We began with a nanobody modelled against PLASTID MOVEMENT IMPAIRED 1 (PMI1) from Arabidopsis thaliana.

The target sequence, possibly a single domain: LVRIGMQKLSCLLSVEVVAAQNLPASMNGLRLGVCVRKKETKDGAVQTMPCRVSQGSADFEETLFIKCHVYYSPANGKGSPAKFEARPFLFYLFAVDAKELEFGRHVVDLSELIQESVEKMNYEGARVRQWDMNWGLSGKAKGGELALKLGFQI

The starting nanobody: EVQLVESGGGLVQPGGSLRLSCAASGFTISSGYWIGWVRRAPGKGEELVARISGSGDYTSYANSVKGRFTISADISKNTAYLQMNSLRVEDTAVYYCARDSPYEYSFDYWGQGTLVTVSS

In silico complex, binder last:
Amino acid sequence: LVRIGMQKLSCLLSVEVVAAQNLPASMNGLRLGVCVRKKETKDGAVQTMPCRVSQGSADFEETLFIKCHVYYSPANGKGSPAKFEARPFLFYLFAVDAKELEFGRHVVDLSELIQESVEKMNYEGARVRQWDMNWGLSGKAKGGELALKLGFQI
Amino acid sequence: EVQLVESGGGLVQPGGSLRLSCAASGFTISSGYWIGWVRRAPGKGEELVARISGSGDYTSYANSVKGRFTISADISKNTAYLQMNSLRVEDTAVYYCARDSPYEYSFDYWGQGTLVTVSS
């Protein structure tokens, strides 16, 4: 289906994967990774290098960059703001050597981050381009959290 | 046969720059075969520095070098590059180019390494 009247915005999504923290002692020694993929397709996934859990933490300290596109309808001179088409990304922690384990999934829509940045500039004069995330984990990792920093460039 | 040949290492003062090159042969840099830079400082283990997919659409960096180092690739030359700016003494290490598969979780082929020394 053609996106009539929409323009294409090239974006660079940045995902700073800080750490998985407060993990149960039973997870010490596991090798963990964090995967980011486009929710709409099964290709285009990127993941951190494996990081071994020690003392309840896997300290990734790795930033992933993903080129992508977001379609939008431009703002007009009559007060209609730009509208951005959904661009969801799926995020999850996984165990490299035990992929049957699940620790929860999170979805972030890049279009919503872009829209928030535009709105804050328009109404508050503030440039917002980084979002700090602390996501609760589930399953074997219940009680732990995944710390990320999300951003984008155009 | 798969080969990776690094070049560009040397001695540089803090704040300086170097550009490392990694010429690959025996495979094509692609979405299934990434190139990574890994470093080993004296007495320390291996540290990932940066990785790039063949398309360039996916890159990653250790947070310790993000913003200072830039990985790139020239597919027509089957060569990856690491531009290192704002070098610090703690960047002193032997830098290895290595082939990576993002789904295999390991580097299977390594170059011989090139020494980078950052010293005043």

Every structure and outcome here was computed, and none was confirmed by experiment. Numbering runs sequentially along each chain, without an antibody scheme.

Picture the nanobody lying alongside a target strand. Its D57, T59, Y61 and N63, running from CDR2 into the framework, paired backbone to backbone with target K67, F65, T63 and E61. Binder R51 and K66 formed salt bridges with target E62 and E16, respectively. Binder W34 and Y58 covered target V46, while in CDR3, F107 met target M49 and Y105 rested against target Q47, P50, F94, V96 and K99.

## Round 1: CDR2 and CDR3

The opening mutations were R to T at position 51, Y to I at 58, Y to S at 103 and F to Y at 107. In the prediction, they appeared to compromise binding severely.

Besides its salt bridge, binder R51 had touched target M49 and hydrogen-bonded to the Q47 backbone. Threonine is short and uncharged, so it probably could not stand in. But the variant had no reliable placement, and no single mutation could be blamed.

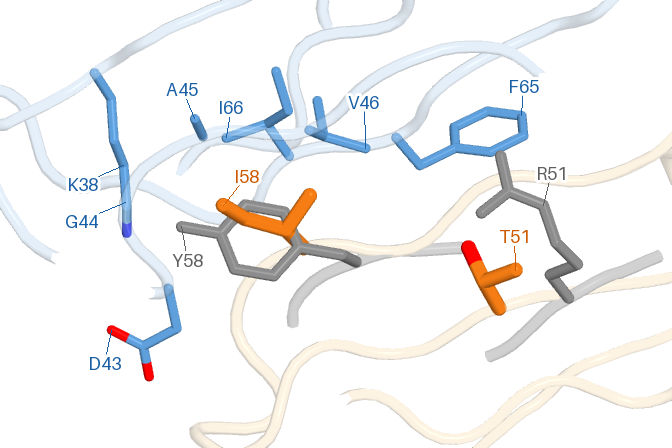
Y to I at 58 and R to T at 51 near target G44, V46 and I66, with old side chains gray, new ones orange and target residues blue. Throughout, dashed lines are the polar contacts of just the one model drawn; a bond that most other predictions lack is treated as absent in the text.

## Round 2: Aromatics in CDR2

Again from the starting design came R to Y at position 51, G to W at 56 and Y to F at 58. These sharply decreased predicted affinity.

The arginine's charge disappeared, as did the hydroxyl at 58, and a bulky ring replaced a glycine that had grazed target K67. Losing R51 was a shared suspect with round 1, but so was losing Y58, and the new pose was too uncertain to interpret.

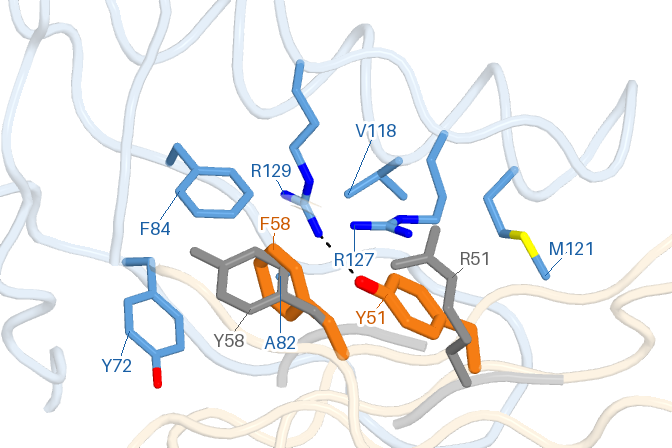
Y to F at 58 and R to Y at 51, with the old binder overlaid on the new pose near target Y72, F84 and R127.

## Round 3: CDR1 and CDR3

Next were I to F at position 29, G to R at 32, Y to E at 103 and E to L at 104. One would expect this variant to bind more tightly than the starting design.

None of these positions held a steady target contact before or after, so contacts did not explain the gain. This became the current lead.

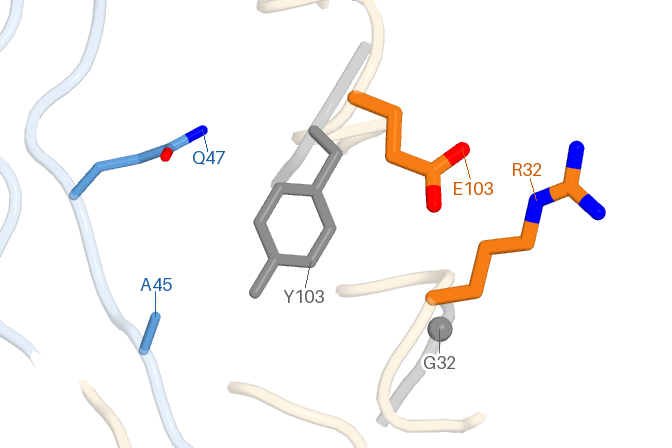
Y to E at 103 and G to R at 32, with target A45 and Q47.

## Round 4: Glutamates

The binder with R to E at position 32 and D to E at 100 was predicted to underperform the current lead by a wide margin.

Binder R32 had lacked a steady partner, and D100 had only brushed target M49. Perhaps the charge reversal or the longer acid near methionine was unfavorable, but no dependable pose emerged to tell us.

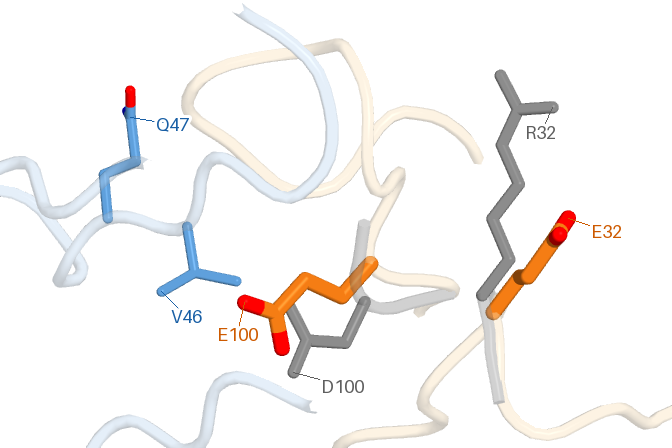
D to E at 100 and R to E at 32, with the old binder overlaid on the new pose near target V46 and Q47.

## Round 5: Positions 66 and 104

Think of K to A at position 66 with L to Y at 104 as roughly neutral for predicted binding.

Binder K66 had bridged to target E16, hydrogen-bonded to T63 and leaned on F65. Alanine merely skimmed T63, suggesting those contacts were dispensable. Binder Y58 picked up target A45, while position 104 stayed disengaged. The current lead stood.

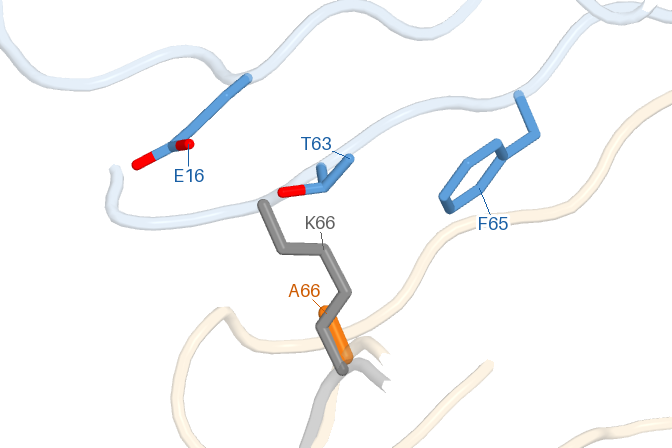
K to A at 66, beside target E16, T63 and F65.

## Round 6: Positions 31 and 66

Then came S to K at position 31 with K to A at 66. Computed affinity was about maintained.

Where serine had no partner, binder K31 formed a salt bridge with target D43. However, the bridge to target E16 went, and among other shifts, binder Y105 lost target K99. Gains and losses may have cancelled, and neither mutation was kept.

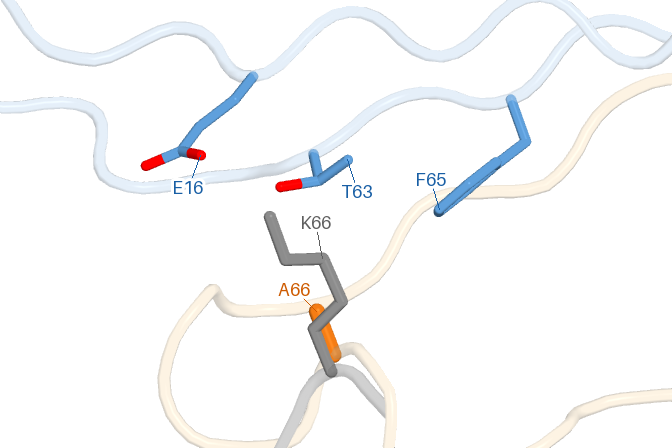
K to A at 66, with target E16, T63 and F65.

## Round 7: Positions 29 and 66

As modelled, F to Y at position 29 with K to A at 66 appeared neutral.

Neither ring at 29 engaged the target, and alanine again shed the lysine's contacts at little apparent cost. The current lead was unchanged.

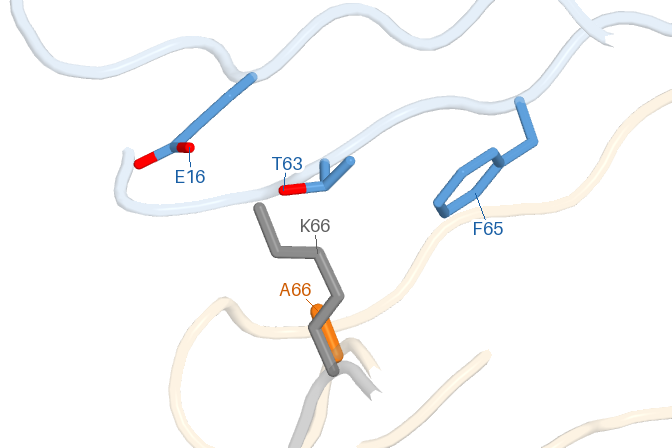
Target E16, T63 and F65 around K to A at 66.

## Round 8: CDR1 and position 66

This round combined F to V at position 29, S to R at 31, R to N at 32 and K to A at 66. Together they slightly increased predicted affinity.

Binder R31 reached target D43, an acidic loop residue suited to a long, positive side chain. Positions 29 and 32 remained unengaged, A66 gave up the bridge to target E16, and binder Y58 added target A45. The new bridge may have helped, but this round did not isolate it. All four mutations were carried forward.

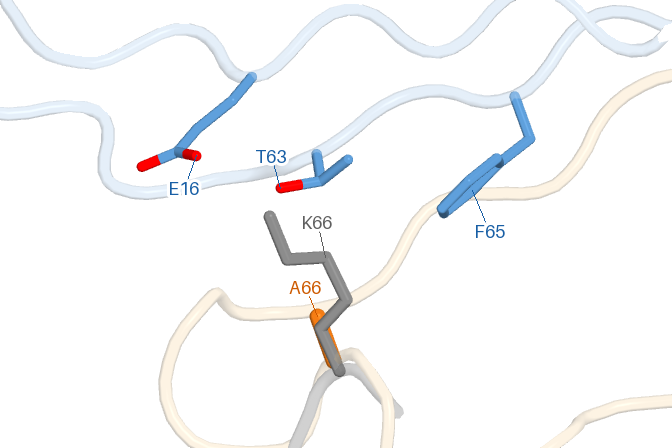
K to A at 66, near target E16, T63 and F65.

## Round 9: Positions 29 and 32

With V to F at position 29 and N to S at 32, one would expect binding about as tight as the current lead's.

Neither position touched the target consistently in either form, which fitted that tolerance. The mutations were set aside.

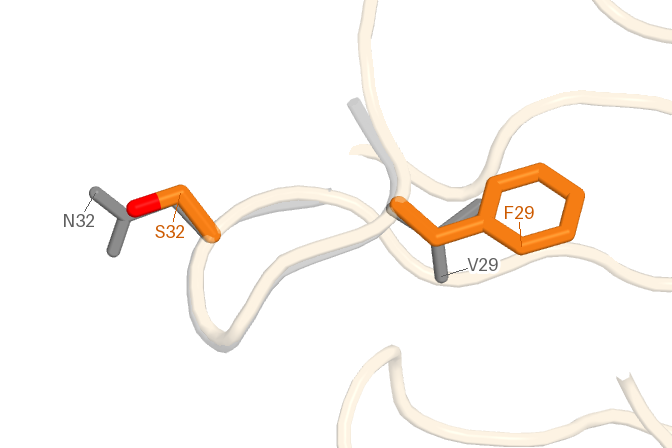
V to F at 29 and N to S at 32, with no target residue close enough to draw.

## Round 10: Positions 100 and 104

The binder with D to Y at position 100 and L to E at 104 was predicted to outbind the current lead.

Binder D100 had made no lasting contact, whereas Y100 settled against target M49. Aromatic rings suit methionine's polarizable, largely nonpolar side chain, making this a plausible explanation and arguing against simple crowding in round 4. Still, the restored E104, though without a partner, could have contributed. This became the current lead.

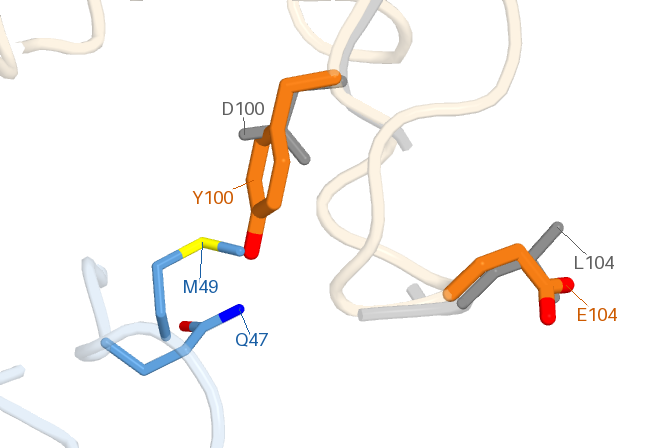
D to Y at 100 and L to E at 104, with target Q47 and M49.

## Round 11: Serines

Think of R to S at position 31 with E to S at 103 as making little difference to modelled binding.

The salt bridge to target D43 vanished, and position 103 still had no partner. Exposed charge pairs compete with water, which may be why this one seemed expendable. The current lead stayed.

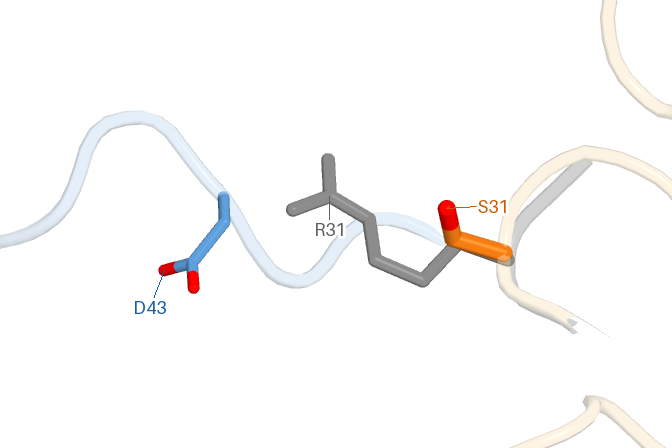
R to S at 31, beside target D43.

## Round 12: Positions 29, 31 and 103

Next came V to I at position 29, R to S at 31 and E to S at 103. Predicted affinity held roughly level.

The bridge to target D43 was again lost, and isoleucine, like valine, found no steady contact. Nothing was carried forward.

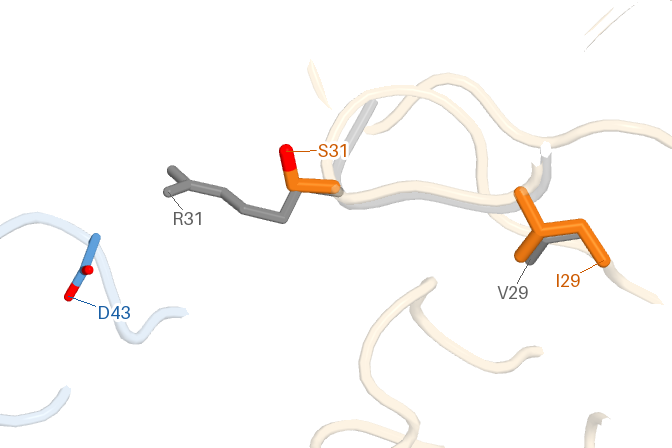
R to S at 31 and V to I at 29, with target D43.

## Round 13: Positions 58 and 59

In the prediction, Y to I at position 58 with T to V at 59 appeared to compromise binding slightly.

Binder Y58 had spread across target G44, A45, V46 and I66, while isoleucine reached only V46. Binder V59 kept the backbone bond to target F65 and added packing there. Elsewhere, binder R31 lost target D43, W34 lost target V46, and Y105 lost its hydrogen bond to target K99. Removing the broad ring seemed the likelier cause, and both mutations were dropped.

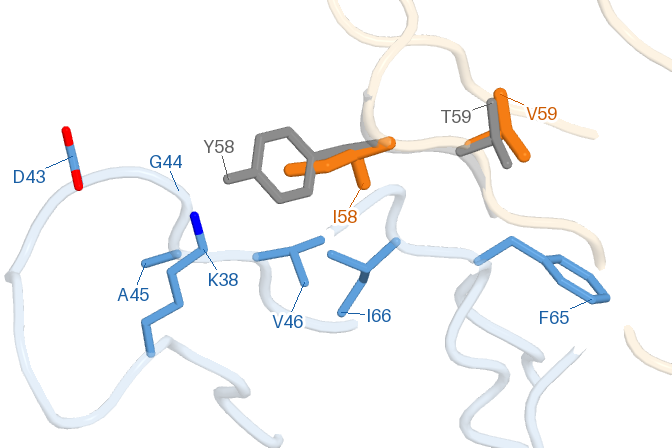
Y to I at 58 and T to V at 59, near target G44, A45, V46, F65 and I66.

## Round 14: Position 31

On its own, R to N at position 31 did not appreciably alter computed affinity.

Asparagine gave up the bridge to target D43, and binder Y105 slipped off target K99, suggesting neither contact was essential. The current lead remained.

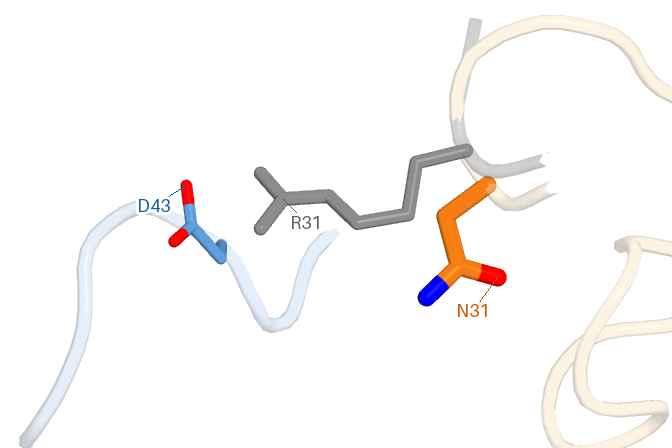
R to N at 31, beside target D43.

## What the predictions favored

The best design came from round 10 and was predicted to bind far better than the start. It differed by V29, R31, N32, A66, Y100 and E103.

Its sequence: EVQLVESGGGLVQPGGSLRLSCAASGFTVSRNYWIGWVRRAPGKGEELVARISGSGDYTSYANSVAGRFTISADISKNTAYLQMNSLRVEDTAVYYCARYSPEEYSFDYWGQGTLVTVSS

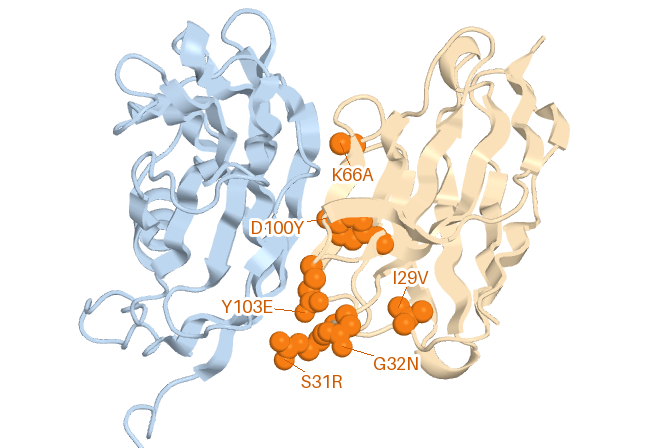
The final complex, with the target pale blue, the binder pale orange and side chains that differ from the start as orange spheres.

So what did this target want? The predictions favored a binder that paired its backbone with the target strand through positions 57, 59, 61 and 63, then laid aromatics over nonpolar patches: W34 and Y58 on target V46, Y100 and F107 on target M49, and Y105 on target P50, F94 and V96. Every lead also kept a positive R51 against target E62, though none of these binder residues was tested alone.

The salt bridges from binder positions 31 and 66 looked optional, and position 29 accepted varied hydrophobic side chains. The predictions disfavored the combinations that replaced R51 and Y58 together, put glutamates at 32 and 100, or, more mildly, traded the ring at 58 for isoleucine alongside valine at 59.